# Changing a minibinder against a YjjG family nucleotidase

The target is the noncanonical pyrimidine nucleotidase, YjjG family, from Ligilactobacillus murinus.

Target sequence: MYKMKRYKTLLFDVDDTLLDFHAAQDQALDQLFTSVDIEPTATVKHAYATYNQGLWEKLERNEITRDELMATRFPTFFKEHFGKELANNSLNDRYLQFLANGHQALPGAREVLEDLAARDYELYIVTNGVKFIQEKRLRESKFEQYFKQIFISETLGAQKPS

Starting binder sequence: QDIKEELYELLDEAFEELSRRPPPSPGTETEVVFRTKGGYEFTARQVLDDDGDPELVLIIKRRSFR

In silico complex, binder last:
């Protein structure tokens, strides 16, 4: 056994780690689909989730860019699944505005942060996403106060705090 | 099972696992990935601090598609 210091630094992701991304996405899709005259049924939302997962897997394999994904995911989905030709330049921004209002905590998330705040840990956020959206969600959930610094990037993986 | 219980069980396990390994060379790191029954992916990274002593950084996440 080598001598080693106890943990001092904990790096948390946000989505599906602290905040319930599925709940945030569900309510955001309800609003987006309604805004383009599509009923947001469970079947339609599941079809979108499957389609969107496929796009993110392509991004992870470098088969598309993040800009391509963000610009095309909703227009392509609406055309392929509903035959709707929609102007694409506002759909993703509209979705992200709706998503930014979703800040439901996952079970145990607040309790673990409160418990860790009573200990000698340094807590950081390292997550992917649109910065203003993730900052809004963390502020409204009241999680922002637990973290020494929040690192939000569209392309970064885990990052050591400086 | 919630993140609190999984985190504390994993902190001790990761610390013991990495304590069995030699410290990394300067400018390098060693890491081990733990996956929990709750779907969490914990990465325990061993690095050297400014004094050359090994320390652990724990990264807590679940895969999510936005």
């Amino acid at each position: 056994m080598y001598k080693m210091k106890r943990y001092k630094t904990l790096l948390f992701d946000v989505d599906d780690t602290l905040l319930d991304f599925h709940a945030a996405q569900d309510q955001a899709l309800d609003q987006l689909f309604t805004s383009v005259d599509i009923e947001p049924t469970a079947t339609v939302k599941h079809a979108y989730a499957t389609y969107n997962q496929g796009l993110w897997e392509k991004l992870e394999r470098n088969e598309i860019t993040r800009d391509e994904l963000m610009a095309t995911r909703f227009p392509t989905f609406f055309k392929e699944h509903f035959g709707k030709e929609l102007a694409n330049n506002s759909l993703n921004d509209r979705y992200l505005q709706f998503l930014a209002n979703g800040h439901q905590a996952l079970p145990g998330a607040r309790e673990v942060l409160e418990d860790l705040a009573a200990r000698d840990y340094e807590l950081y956020i390292v997550t992917n996403g649109v910065k203003f959206i993730q900052e809004k969600r963390l502020r409204e959930s009241k999680f922002e106060q637990y973290f020494k610094q929040i690192f939000i990037s569209e392309t970064l993986g885990a990052q050591k705090p400086s | 099972q919630d993140i609190k219980e999984e985190l504390y069980e994993l902190l001790d396990e990761a610390f013991e696992e990495l304590s069995r390994r030699p410290p990394p060379s300067p400018g390098t790191e060693t890491e081990v990935v733990f996956r929990t029954k709750g779907g969490y992916e914990f990465t325990a990274r061993q690095v050297l601090d400014d004094d050359g002593d090994p320390e652990l950084v724990l990264i807590i996440k679940r895969r999510s598609f936005r």

All structures and outcomes here are computed predictions, not measurements, and real binding may differ.

## Round 1

Does changing the binder's Phe65 to Tyr improve predicted recognition of the target?

No, predicted recognition is about the same, and the starting design remains the incumbent. Either ring at this loop position lies against the target's Gln53, Trp56 and Glu57, and tyrosine also reaches the target's Glu60. The shared aromatic ring probably does the work, with little help from the hydroxyl.

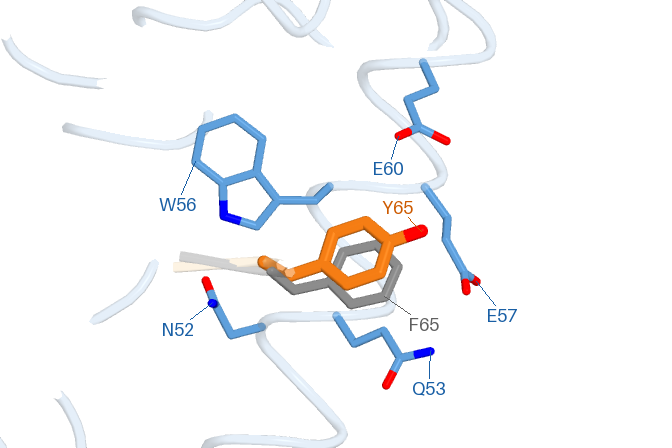
Phe65 to Tyr, with the old side chain gray, the new one orange, and target residues including Gln53, Trp56, Glu57 and Glu60 blue. The close-ups each come from a single predicted structure, whose polar contacts are dashed; the text goes by what most predictions agree on, which may be fewer bonds.

## Round 2

Up, down or flat: modelled binding after changing the binder's Leu56 to Ile?

Flat, so leucine stays. In the binder's third strand, leucine touches the target's Met4 and Tyr7, while isoleucine keeps only Tyr7. A hydrophobic side chain of equal size seems an adequate substitute despite its different branching.

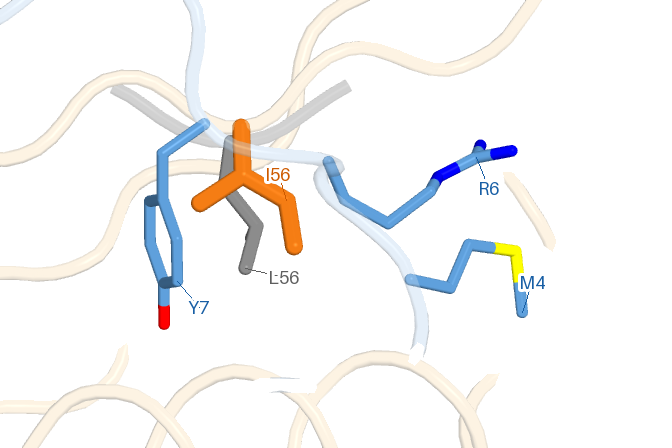
Leu56 to Ile, with the target's Met4, Arg6 and Tyr7.

## Round 3

With Asp49 changed to Ile, is the binder expected to bind more tightly than the incumbent?

No, expected binding is essentially unchanged, and aspartate remains. Uncharged isoleucine gives up this second-strand position's salt bridge to the target's Lys5, and some contacts with the target's Met1 and Tyr2 also disappear. These interactions appear to contribute little.

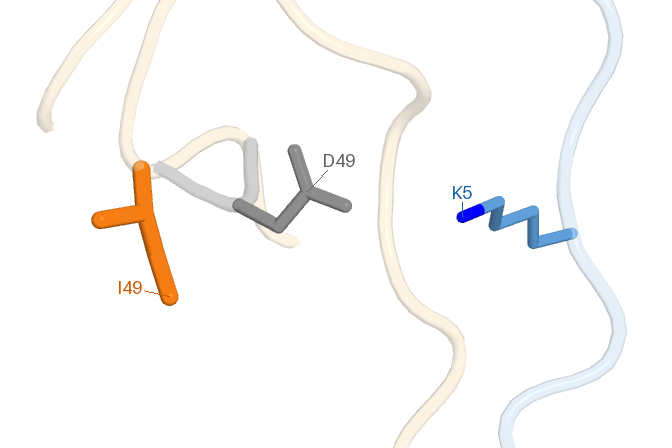
Asp49 to Ile, with the target's Lys5.

## Round 4

Is changing the binder's Leu7 to Phe tolerated without loss of predicted affinity?

No, predicted affinity falls sharply, and the change is dropped. Leucine, in the first helix, rests against the target's Leu116. The larger, rigid ring may not fit that hydrophobic spot, but the variant cannot be placed reliably on the target, so crowding is only an inference.

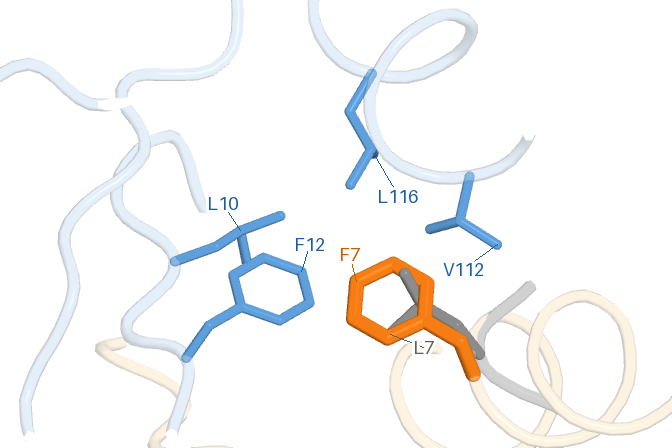
Leu7 to Phe, with the target's Leu10, Phe12, Val112 and Leu116.

## Round 5

What is the verdict on changing the binder's Ser64 to Asn: tighter, looser or the same computed binding?

About the same, so serine stays. In the binder's terminal loop, serine sits against the target's Asp15 and Asp16, whereas asparagine finds no lasting partner. This suggests that serine's contacts are dispensable in this design.

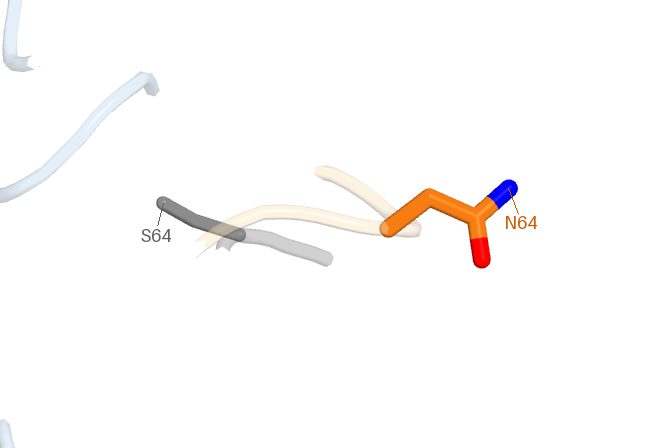
Ser64 to Asn, with the old binder overlaid on the new pose and no target residue near enough to show.

## Round 6

Does changing the binder's Arg20 to Glu confer better modelled recognition?

No, modelled recognition is unaffected, and arginine is retained. Both side chains touch the target's Met1 from the first helix. The variant loses some packing elsewhere, against the target's Met4 and Tyr7, without evident cost. Charge at this position seems unimportant.

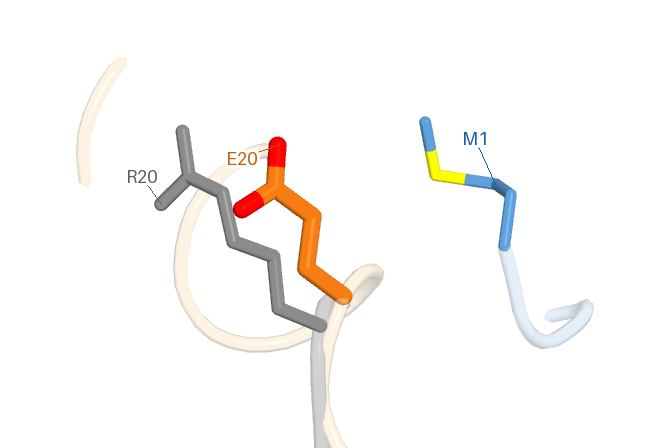
Arg20 to Glu, with the target's Met1.

## Round 7

Does predicted binding go up, go down or stay flat on changing the binder's Arg66 to Ser?

It stays flat, and the incumbent stands. The terminal arginine forms salt bridges with the target's Asp13 and Asp15, hydrogen bonds to its Thr127, and lies against its Phe21 and Trp56. Serine merely grazes the target's His22. New contacts from the binder's Leu11 and Phe15 to the target's Tyr7 might compensate, or the arginine's network may be worth less than it appears.

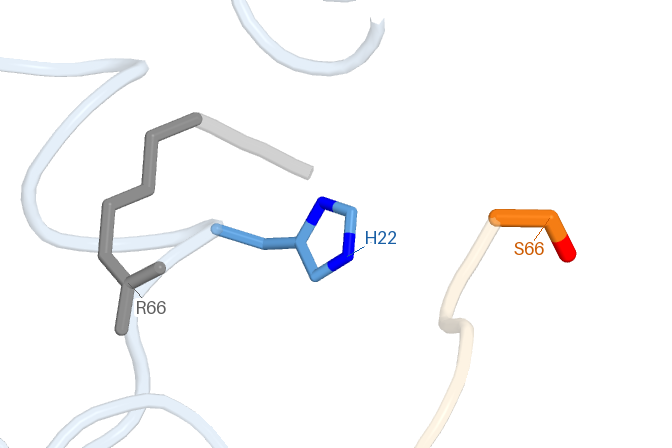
Arg66 to Ser, with the target's His22 and the old binder overlaid on the new pose.

## Round 8

Is the binder's Arg20 to Lys variant predicted to bind more tightly than the incumbent?

No, predicted binding hardly moves, so arginine stays. Lysine preserves the positive charge on the helix but trades packing against the target's Met1 for a faint touch on Met1 and Tyr2. As with glutamate, the position seems permissive.

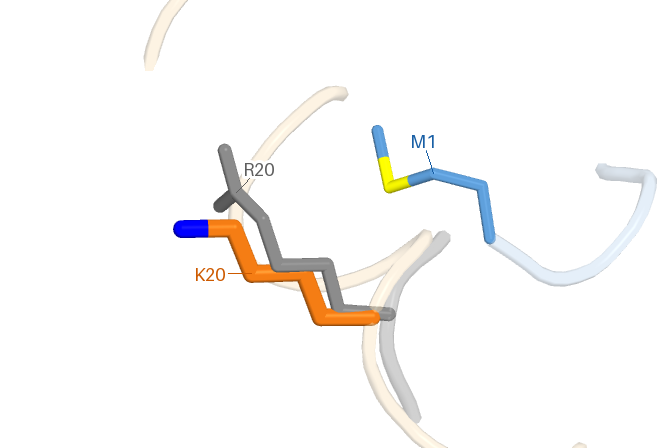
Arg20 to Lys, with the target's Met1.

## Round 9

Can the binder tolerate Lys61 to Asn without losing expected affinity?

Yes, expected affinity is unchanged, though the change is not adopted. Both residues contact the target's Asp13 from the third strand. Neutral asparagine does as well as lysine, suggesting that this acidic neighbor needs no positive partner here.

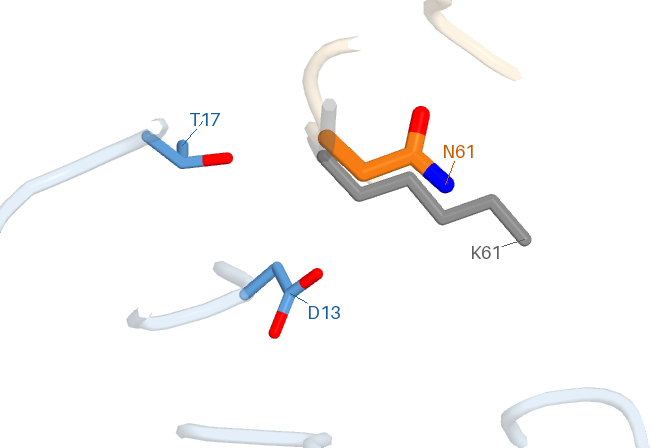
Lys61 to Asn, with the target's Asp13 and Thr17.

## Round 10

Tighter, looser or the same: how is binding modelled after changing the binder's Leu18 to Val?

Tighter in the model, and this variant becomes the incumbent. The smaller valine keeps leucine's contact with the target's Met4. Along the same helix, the binder's Ile3 leaves the target's Val112 for Thr17 and Ala109, and the binder's Leu11 gains a backbone hydrogen bond to the target's Tyr7, while packing against the target's Asp115 is lost. A shorter side chain may let the helix settle differently, since the local contact alone does not explain the gain.

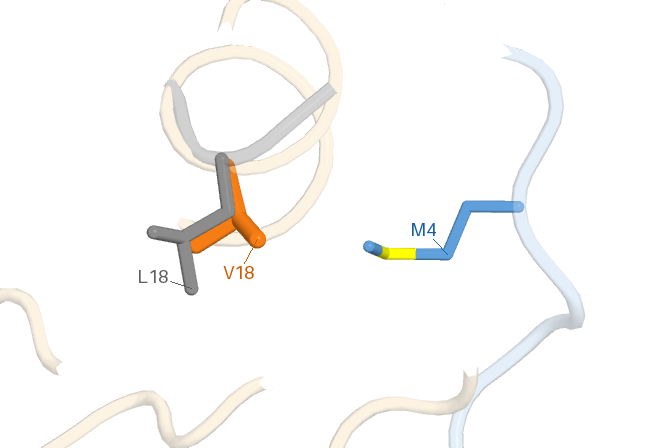
Leu18 to Val, with the target's Met4.

## Round 11

Does changing the binder's Arg66 to His improve computed recognition?

No, computed recognition is much the same, and arginine remains. In this comparison neither the incumbent's arginine nor histidine holds a stable contact with the target. The absence of the earlier salt bridges suggests a loosely anchored tail.

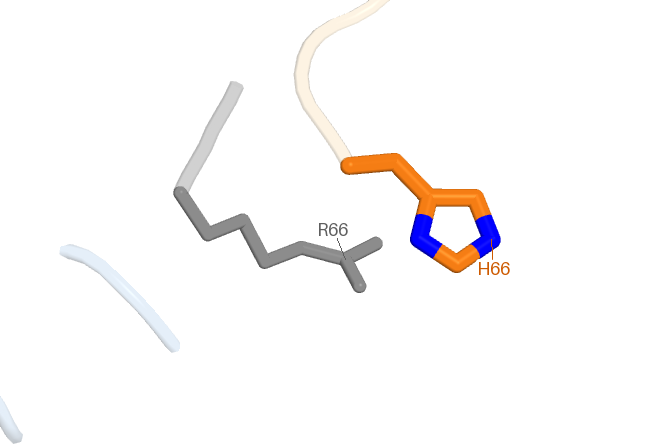
Arg66 to His, with the old binder overlaid on the new pose and no target residue near enough to show.

## Round 12

Up, down or flat: expected binding after changing the binder's Arg62 to Gln?

Down, so arginine is kept. Both loop residues touch the target's Asp16 and make a backbone hydrogen bond to its Thr17, so no lost contact accounts for the decline. A plausible cause is the removal of positive charge beside the target's acidic Asp13, Asp15 and Asp16.

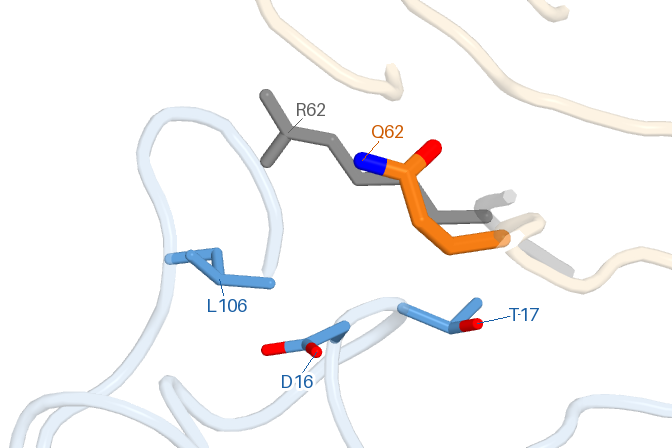
Arg62 to Gln, with the target's Asp16, Thr17 and Leu106.

## Round 13

With Leu56 changed to Phe, is the binder predicted to hold the target more tightly than the incumbent does?

Yes, predicted binding is tighter, and Phe56 joins Val18 in the new incumbent. Phenylalanine keeps leucine's contact with the target's Tyr7 and adds a backbone-to-backbone hydrogen bond with its Lys8, although the binder's Phe15 leaves the target's Met4. The flat ring may sit against tyrosine in a way that helps extend the pairing between binder and target strands.

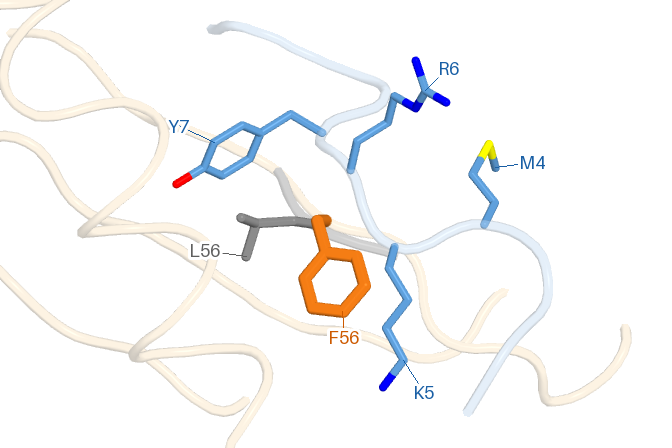
Leu56 to Phe, with the target's Met4, Lys5, Arg6 and Tyr7.

## Round 14

Is changing the binder's Ser64 to Thr tolerated without loss of modelled affinity?

Yes, modelled affinity holds level, and without a gain serine stays. Threonine also carries a hydroxyl, and it preserves both the loop's packing against the target's Asp15 and Asp16 and the hydrogen bond to Asp16. Its extra methyl group apparently adds little.

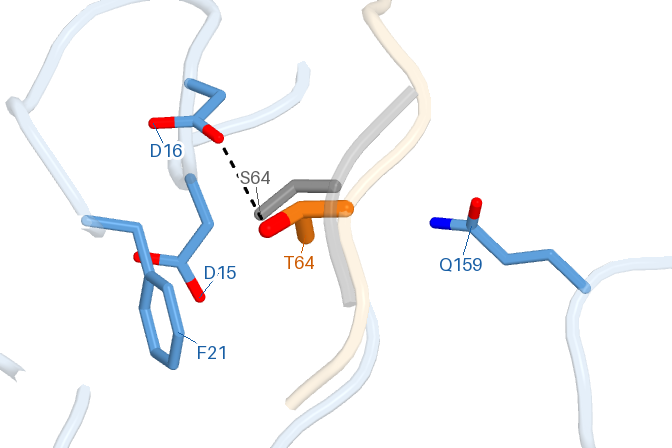
Ser64 to Thr, with the target's Asp15, Asp16, Phe21 and Gln159.

## Round 15

What is the verdict on changing the binder's Lys61 to Ser: tighter, looser or the same predicted binding?

The same, leaving the incumbent in place. Lysine leans on the target's Asp13, while the short serine only brushes the target's Asp13 and Thr17. Together with the asparagine result, this suggests that neither length nor charge matters much at this strand position.

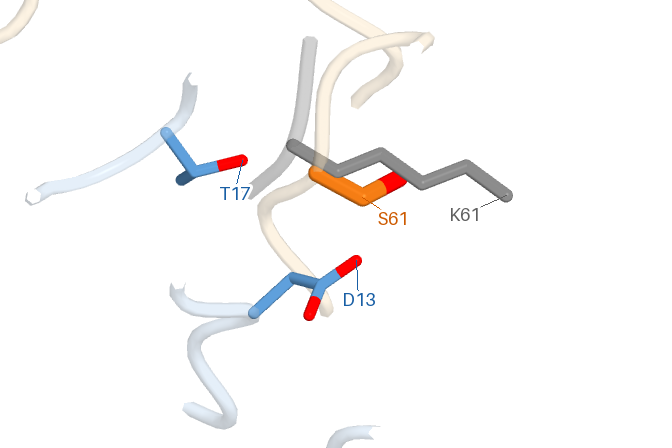
Lys61 to Ser, with the target's Asp13 and Thr17.

## Round 16

Does changing the binder's Phe56 to Trp confer better expected recognition?

No, expected recognition becomes far worse, and phenylalanine stays. Tryptophan still meets the target's Tyr7, but the backbone hydrogen bond with its Lys8 is gone. The binder's helix also rearranges its contacts, with Ile3 leaving the target's Phe12 and Leu11 no longer packed against the target's Tyr7. The double ring is probably too bulky for the fit that phenylalanine allows.

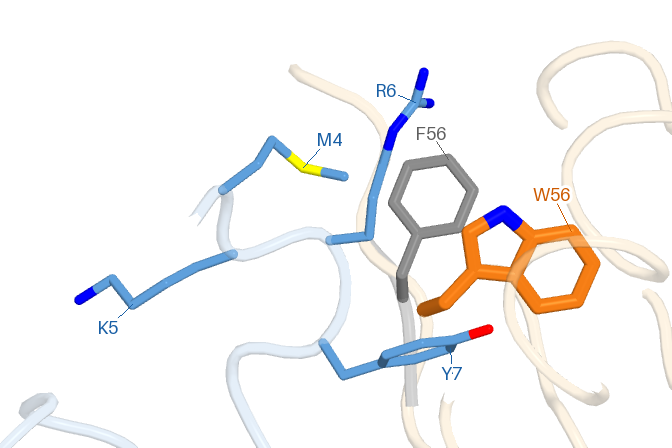
Phe56 to Trp, with the target's Met4, Lys5, Arg6 and Tyr7.

## Round 17

Is computed binding up, down or flat after changing the binder's Asp2 to Asn?

Flat, so aspartate remains. Both residues in this opening loop rest against the target's Pro107 and Gly108. Those partners are uncharged, which may explain why a similarly shaped amide can replace the acid.

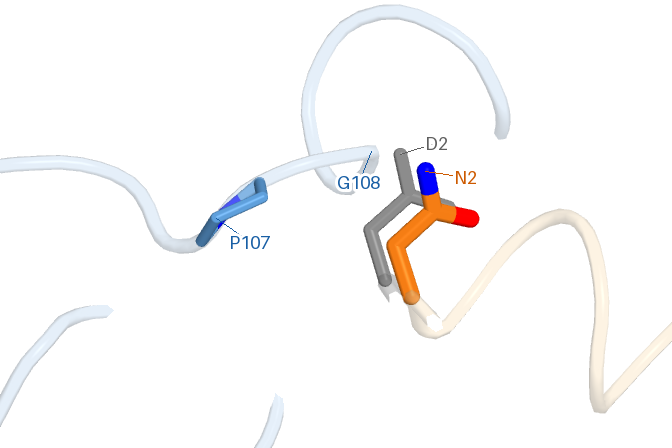
Asp2 to Asn, with the target's Pro107 and Gly108.

## The resulting design

The best design combines Leu18 to Val with Leu56 to Phe. It is predicted to bind far better than the starting design, and its interface is modelled with confidence.

Final binder sequence: QDIKEELYELLDEAFEEVSRRPPPSPGTETEVVFRTKGGYEFTARQVLDDDGDPEFVLIIKRRSFR

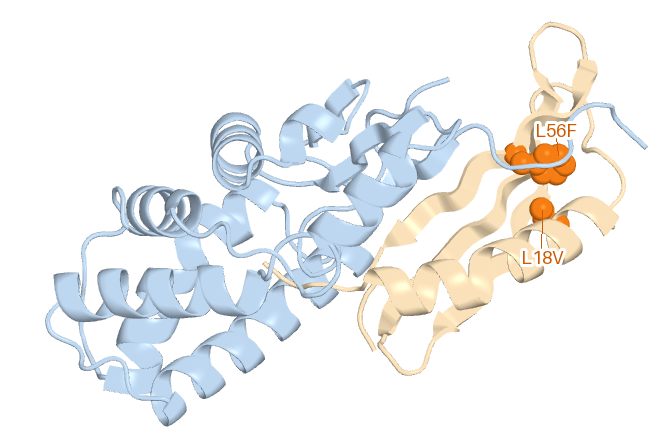
The whole final complex, with the target pale blue, the binder pale orange, and side chains that differ from the start as orange spheres.

## What this target wants from a binder

The predictions favor a binder strand paired with the target's backbone: the binder's Phe56, Leu58 and Ile60 hydrogen bond along the target's Lys8, Thr9, Leu11 and Asp13. Binder position 56 does best with phenylalanine beside the target's Tyr7. Leucine is less favorable, and isoleucine only matches leucine.

In the binder's helix, Ile3, Leu11 and Phe15 supply hydrophobic contacts and Lys4 pairs with the target's Asp115, though no round varies them. The predictions prefer valine to leucine at binder position 18, perhaps indirectly, since Val18 makes no steady contact in the final complex. They also prefer positive arginine to neutral glutamine at binder position 62, beside the target's Asp16.

The changes to avoid, according to the predictions, are that loss of arginine and, above all, the extra bulk of phenylalanine at binder position 7 or tryptophan at 56. The changes tried at binder positions 2, 20, 49, 61, 64, 65 and 66 leave predicted binding about level, even where the original side chain appears extensively engaged.